A cysteine, one of three lying close together on a helical surface, sat in the middle of the site, with leucines nearby and an aspartate to either side. The target was a glutamate synthase central-N domain-containing protein from Rhabditida, and the binder was a nanobody (VHH).

Target sequence: MMLSYLQVLKRTTYKGWRTKVIDIVYPTQHDSKGLVPALDRICSEACAAALDGYQVIVLSDRRVCRQLVAISPLLALGAVHQCLLKQQLRMKVAFSMIIYG

Starting nanobody: QVQLAESGGGLVQPGGSLRLSCSASGGFFVVLTWGWYRQAPGKQRELVASIRIGKNGKTNYADSVKGRFTISRDNVEKRVYLEMNNLKPEDTAVYYCNAEIDSDDYWGQGTQVTVSS

Predicted starting complex, target first:
């Protein structure tokens, strides 16, 4: 029930409102060496989304499993926030979080 | 420090093709816009092509290269490419890659492209 609600929100293009889901996970086997590349990917996806006309960015750890570890939601949010500020894109998007772990 | 490295230049006959590549390394950053510029001896540096990040990435081309050159990017590898077809002697120049990162511009050392019989 709750998941289908989110799936409808994720796919809506109602009146030009577009939502981009960014997964805040990376492969478990990358250990501590995987964190910085994952933050780089997440920030790249956020910058692209802002310029592509998305209005909402959702940071999601829903895909956490044995093979995928989550980045701290606070760290991911902070990194994306700072990246968008440096690129002068922060004002184009709103954030939301989907945290399962 | 961010560093850019170009490759793929060389000597080619008129009508030939070359593919330029440039990569960015040296830290945590996002390249918003990649550009290729060129400068022939005694001339000003000019924009050849540029490409913005995103699915709907906006590309721009100099009129002199439209239809012959194609710019593309790989965000995972932090690379930009310039596919150069139907080359003409007028395309002879040093080609420089440019990367816009955090409102600053970074430049490569340049790679020579020579189109001659």
């Amino acid at each position: 029930m709750m998941l289908s609600y989110l799936q409808v929100l994720k796919r809506t293009t109602y009146k030009g409102w577009r939502t981009k889901v960014i997964d805040i996970v990376y492969p478990t086997q990358h250990d501590s060496k995987g964190l910085v590349p994952a933050l780089d990917r997440i920030c790249s996806e956020a910058c692209a989304a802002a310029l592509d006309g998305y209005q909402v960015i959702v940071l999601s750890d829903r895909r956490v499993c044995r093979q995928l570890v989550a980045i701290s939601p606070l760290l991911a949010l902070g990194a994306v926030h700072q990246c968008l500020l440096k690129q002068q894109l922060r004002m184009k998007v709103a954030f939301s979080m989907i945290i399962y772990g | 420090q961010v560093q850019l490295a170009e490759s793929g230049g060389g000597l080619v006959q008129p009508g030939g093709s070359l593919r330029l590549s440039c990569s960015a390394s040296g830290g945590f950053f996002v390249v918003l816009t990649w550009g290729w510029y060129r400068q022939a001896p005694g001339k000003q540096r000019e924009l050849v092509a540029s490409i913005r990040i995103g699915k709907n990435g906006k590309t721009n081309y100099a009129d002199s290269v439209k239809g012959r050159f194609t710019i593309s990017r790989d965000n995972v590898e932090k690379r930009v490419y310039l596919e150069m077809n139907n080359l003409k002697p007028e395309d002879t120049a040093v080609y420089y890659c440019n990367a816009e990162i955090d409102s600053d511009d970074y430049w490569g050392q340049g790679t020579q492209v020579t189109v001659s019989s």

Nothing was measured: the complexes were predicted, and every effect on binding was computed from them. Each mutant was built on the best design so far, called the parent sequence, and compared with it. Residues are numbered sequentially along each chain, not by an antibody scheme.

In the starting model, the nanobody's CDR1 laid Phe28, Val30 and Leu32 against the target's helices. CDR2 lay beside target Asp52, CDR3 reached target Lys86, and framework Lys78 formed a salt bridge with target Asp40.

The S103G mutant showed essentially unchanged binding in the prediction. Ser103, in CDR3, had only grazed target Lys86 and Gln88, and the glycine made no lasting contact. The serine side chain apparently contributed little, and the parent sequence was kept.

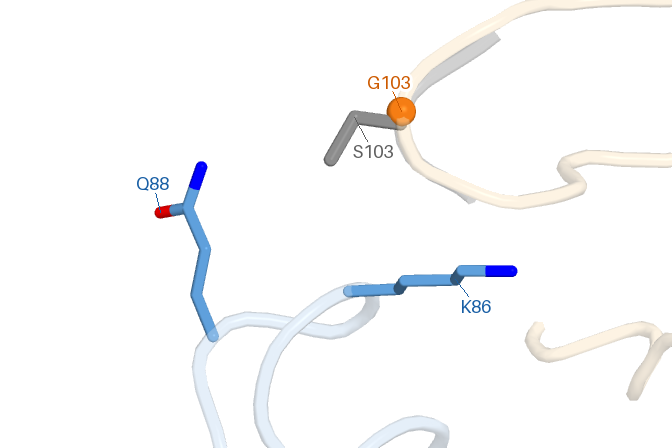
S103G beside target Lys86 and Gln88, with the old side chain in gray, the new residue in orange and the target's residues in blue. Dashes in these pictures mark polar contacts in a single prediction; the text counts only contacts that most of the models share.

Carrying V30F, the modelled complex appeared far less stable than that of the parent sequence. Val30, in CDR1, had nestled among target Cys43, Ser44, Cys47 and Cys83, with a backbone hydrogen bond to target Gln87. With phenylalanine there, the nanobody could not be placed reliably. The cysteine-lined hollow probably had room for a small branched side chain but not for a ring, and valine stayed.

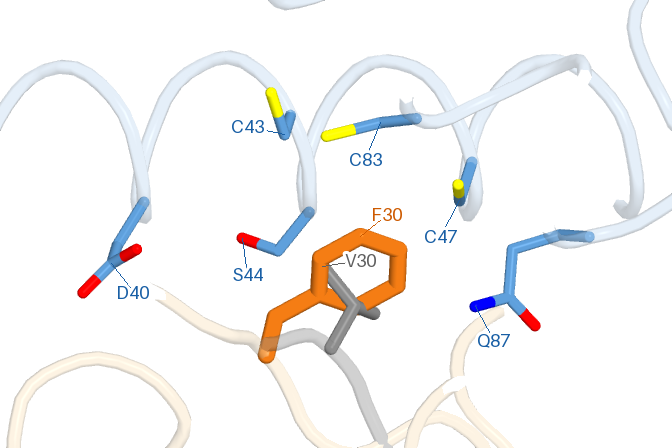
V30F among target Asp40, Cys43, Ser44, Cys47, Cys83 and Gln87.

Computed against the parent sequence, L32Y came out strongly negative for binding. Leu32 of CDR1 had rested against target Leu51, a simple pairing of nonpolar side chains, while the tyrosine mutant had no well-defined binding mode. A longer, rigid side chain with a polar tip may have fitted this patch poorly. The mutation was dropped.

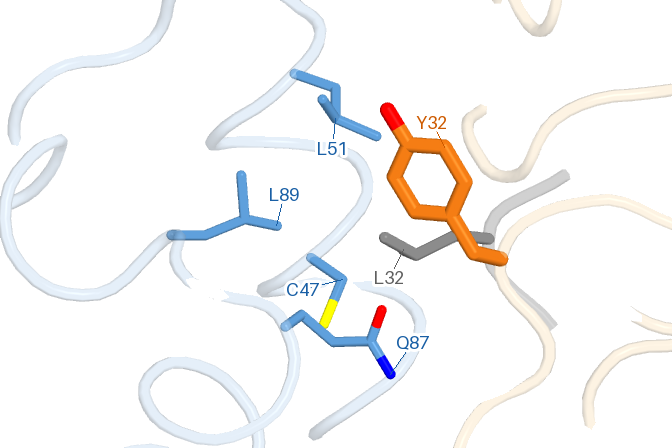
L32Y with target Cys47, Leu51, Gln87 and Leu89.

For R52Y+S103N, the model expected binding to fall. The nanobody's Arg52, in CDR2, had leaned on target Leu51 and formed a salt bridge with target Asp52, and tyrosine held on to neither. Asn103 brushed target Lys86 and Gln88 much as serine had. New contacts elsewhere, from binder Phe28 to target Cys83 and from binder Val76 to target Arg41, did not make up the difference. The lost salt bridge was the likelier cause, although the mutations were not separated. Neither was kept.

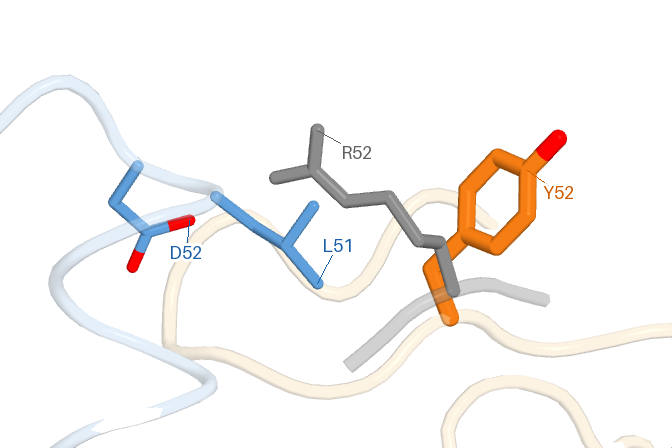
R52Y next to target Leu51 and Asp52.

Tighter binding to the target was computed for E100G+S103G. Position 100 in CDR3 had no persistent contact as either glutamate or glycine, and position 103 merely traded a light touch on target Lys86 and Gln88 for one on Gln87, so these contacts did not explain the gain. Since S103G alone had been neutral, E100G probably mattered, by itself or together with the second glycine, perhaps by letting the loop settle differently.

This mutant became the parent sequence. In its model, binder Asp102 hydrogen-bonded to target Gln87, and binder Leu32 lay against target Cys47, Gln87 and Leu89.

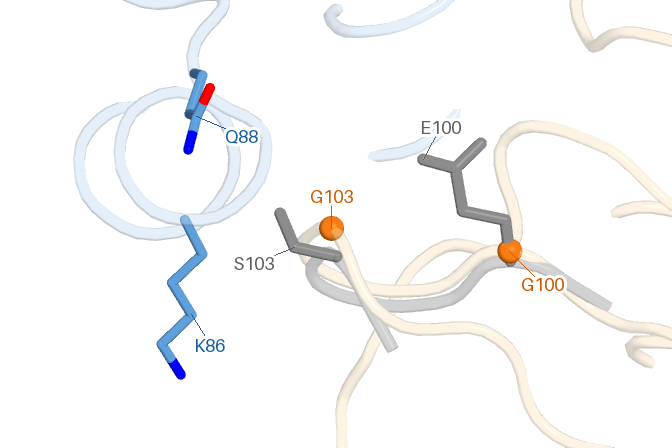
E100G+S103G with target Lys86 and Gln88.

The F28D+N56Y mutant showed much poorer predicted binding. Phe28 of CDR1 had covered target Leu39, Asp40 and Cys43, whereas aspartate gave up that packing and put a negative charge next to target Asp40. In CDR2, Asn56 had made a backbone hydrogen bond with target Asp52, and tyrosine simply rested against that residue. Lost packing and charge repulsion at position 28 offered a plausible explanation, but either mutation could have contributed, and both were discarded.

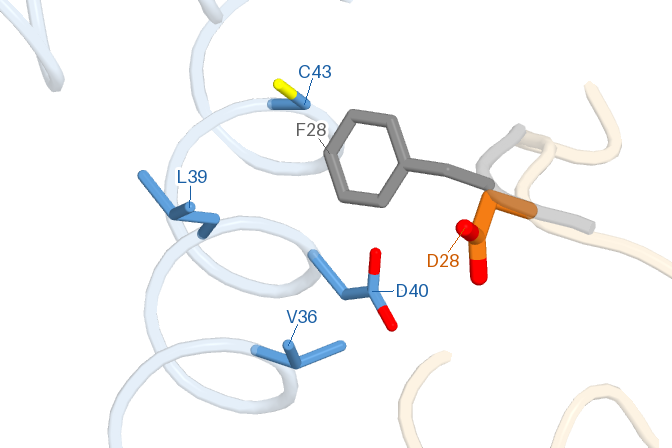
F28D with target Val36, Leu39, Asp40 and Cys43.

With F28E+R52G, the predicted complex appeared far less stable than that of the parent sequence. The pair removed both the Phe28 ring from target Leu39, Asp40 and Cys43 and the Arg52 side chain from target Leu51 and Asp52, and no dependable arrangement of the two chains emerged. Stripping contacts from both ends of the site was probably too much, and the new glutamate may also have been repelled by target Asp40. The parent sequence stood.

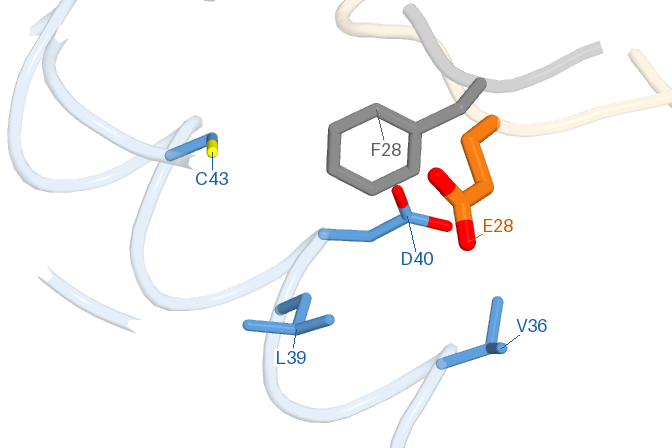
F28E with target Val36, Leu39, Asp40 and Cys43.

Set against the parent sequence, R52K gave a computed outcome that was negative for binding. Lysine preserved the positive charge, yet it maintained neither the packing on target Leu51 nor the salt bridge with target Asp52. Charge alone therefore seemed insufficient. Arginine reaches farther, and its flat guanidinium group pairs well with a carboxylate, which may be what this spot required. Arginine was retained.

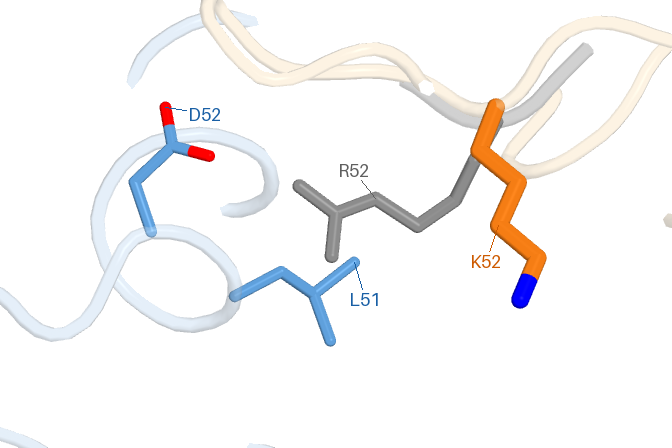
R52K next to target Leu51 and Asp52.

For I101L+D102Y, both in CDR3, binding was expected to fall. Leucine at 101 skimmed target Gln87 just as isoleucine had. Tyr102 kept the contact with target Lys86 and the backbone hydrogen bond to target Gln87, but packed against that glutamine in place of the aspartate's side-chain hydrogen bond. Elsewhere, binder Arg52 gained a hydrogen bond to the backbone of target Leu51, while binder Asn56 lost its bond to target Asp52. A small acidic residue may have suited the lysine and glutamine better, though D102Y was not tested alone. The pair was not carried forward.

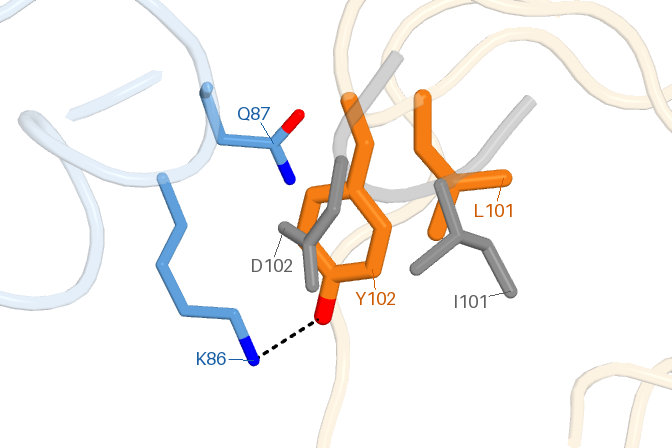
I101L+D102Y with target Lys86 and Gln87.

Much weaker binding to the target was computed for L32N+R52P. Binder Leu32 had sat against target Cys47, Gln87 and Leu89, and binder Arg52 against target Leu51 and Asp52, but the mutant found no convincing position on the target. Asparagine is a polar substitute for leucine, and proline both removes the charge and constrains the backbone. Each position had already proved sensitive on its own, so both mutations may have hurt. They were set aside.

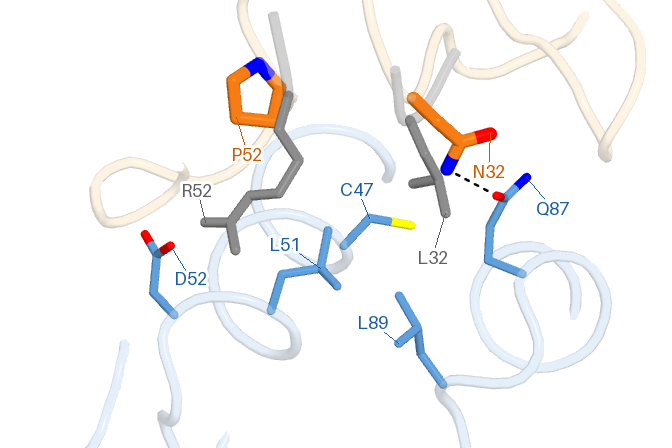
L32N+R52P with target Cys47, Leu51, Asp52, Gln87 and Leu89.

The D104E mutant showed about the same predicted binding as the parent sequence. Neither acidic side chain at this CDR3 position engaged the target consistently, which fitted the neutral result. The hydrogen bond from binder Arg52 to the backbone of target Leu51 appeared again, without evident benefit, and aspartate stayed.

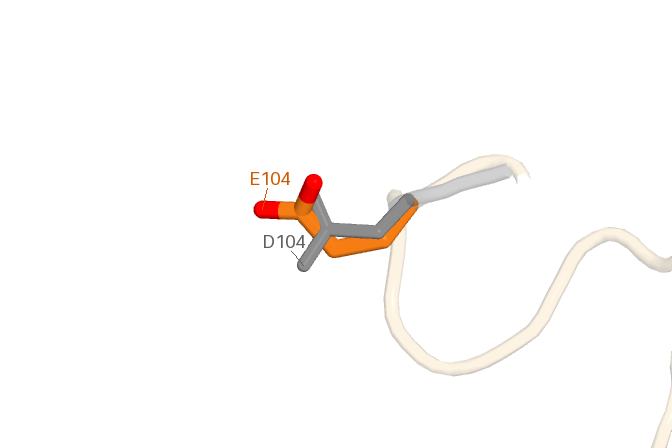
D104E, with no target residue near enough to be drawn.

Carrying F29P+I101V, the modelled complex looked far less stable than that of the parent sequence. Binder Phe29 had made only glancing contact with target Asp40, as had binder Ile101 with target Gln87, yet the mutant could not be positioned with any certainty. Such faint contacts did not account for so large a loss. A proline between Phe28 and Val30 might have distorted CDR1, although a share for I101V could not be excluded. Both were dropped.

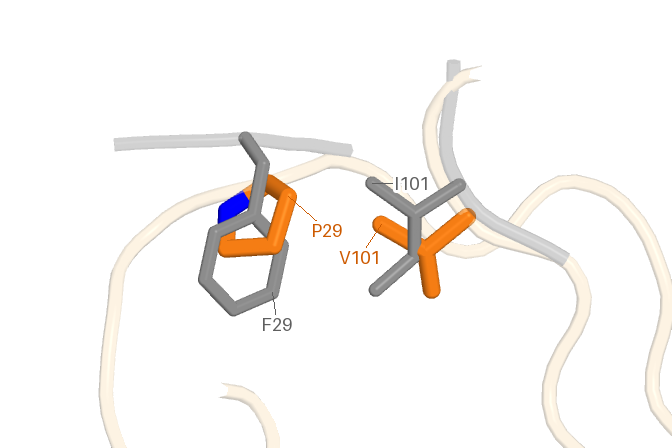
F29P+I101V, with no target residue close enough to be shown.

Computed against the parent sequence, K55D was roughly flat for binding. This CDR2 position met target Asp52 through a backbone hydrogen bond, which survived the charge reversal. The new aspartate lay near the like charge of target Asp52 at no clear cost, suggesting that the backbone mattered more here than the side chain. The parent sequence kept its lysine.

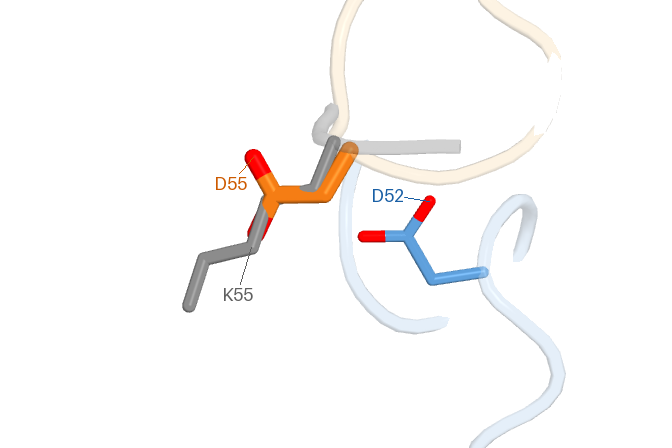
K55D beside target Asp52.

For T33I, the model expected binding to rise. Neither threonine nor isoleucine at this CDR1 position held a contact with the target. Binder Arg52 gained the hydrogen bond to the backbone of target Leu51, but that bond had also appeared in mutants that did not improve, so the contacts left the gain unexplained. Isoleucine keeps threonine's branched shape while being larger and nonpolar, and it may have supported the neighbouring loops better. This mutant became the parent sequence.

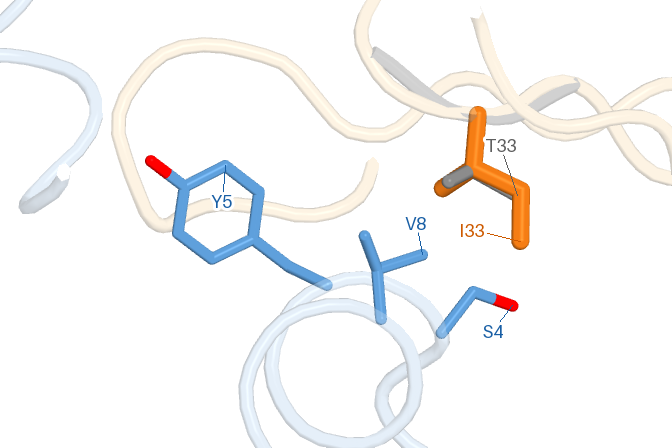
T33I, with the old binder laid onto the new pose and target Ser4, Tyr5 and Val8 drawn.

Far weaker binding to the target was computed for V30F+R52S. The mutations replaced the valine seated among the target's cysteines and the arginine that held target Leu51 and Asp52, and no trustworthy bound structure resulted. V30F alone had done similar damage in the starting design, so crowding at position 30 could have been enough, with the loss of arginine a likely further cost. The parent sequence was unchanged.

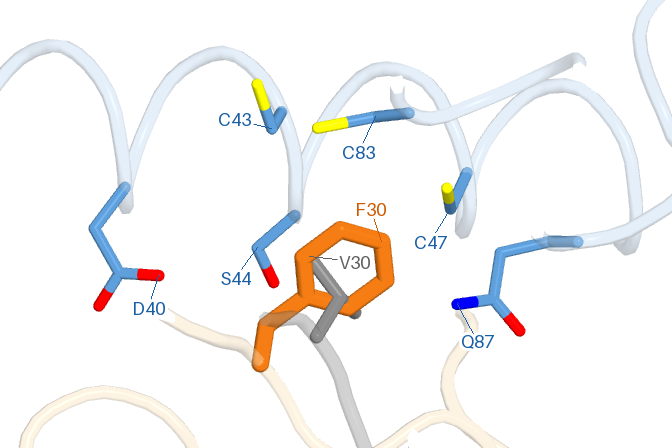
V30F with target Asp40, Cys43, Ser44, Cys47, Cys83 and Gln87.

The G103N mutant showed much poorer binding in the prediction. In the parent sequence, Gly103 had lightly touched target Lys86 and Gln88, whereas asparagine packed against Gln88 and hydrogen-bonded to it. These added contacts did not explain the loss. Serine and glycine had been interchangeable while Glu100 was present, so any need for glycine here may have arisen with the altered loop. Glycine was kept.

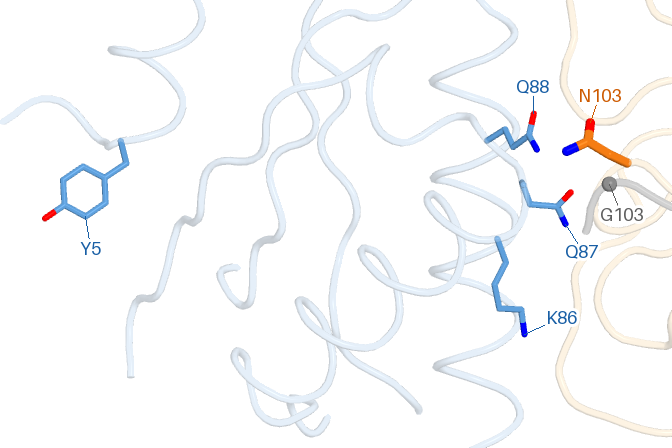
G103N with target Tyr5, Lys86, Gln87 and Gln88.

The best design overall was T33I+E100G+S103G. Its predicted binding was far better than that of the starting nanobody, although its modelled interface carried only moderate confidence.

Final nanobody: QVQLAESGGGLVQPGGSLRLSCSASGGFFVVLIWGWYRQAPGKQRELVASIRIGKNGKTNYADSVKGRFTISRDNVEKRVYLEMNNLKPEDTAVYYCNAGIDGDDYWGQGTQVTVSS

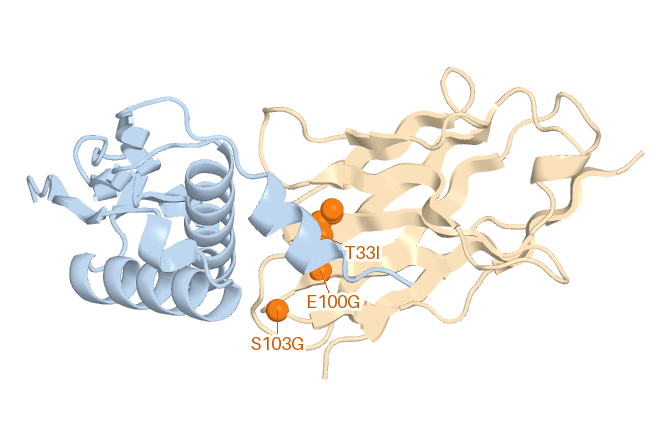
The whole final complex, with the target in pale blue, the binder in pale orange and the side chains changed by T33I+E100G+S103G as orange spheres.

For this target, the predictions favored a nonpolar CDR1 with closely matched side chains: an aromatic ring at 28 over target Leu39, Asp40 and Cys43, a small branched residue at 30 among target Cys43, Cys47 and Cys83, and leucine at 32 against target Cys47, Gln87 and Leu89. At the polar edges they favored arginine at binder position 52 for target Leu51 and Asp52 and, less certainly, aspartate at 102 for target Lys86 and Gln87. Binder Ile53 on target Ser44 and Ala48, and binder Lys78 paired with target Asp40, also belonged to the interface but were never varied. Binder positions 55 and 56 met target Asp52 through backbone hydrogen bonds.

The predicted gains came from residues with little or no direct contact, namely isoleucine at 33 and the glycines at 100 and 103 taken together. The predictions argued against aromatic bulk at 30 or 32, any tested replacement for Arg52 including lysine, and asparagine at 103. On the evidence of double mutants only, they also argued against an acidic residue at 28 and proline at 29.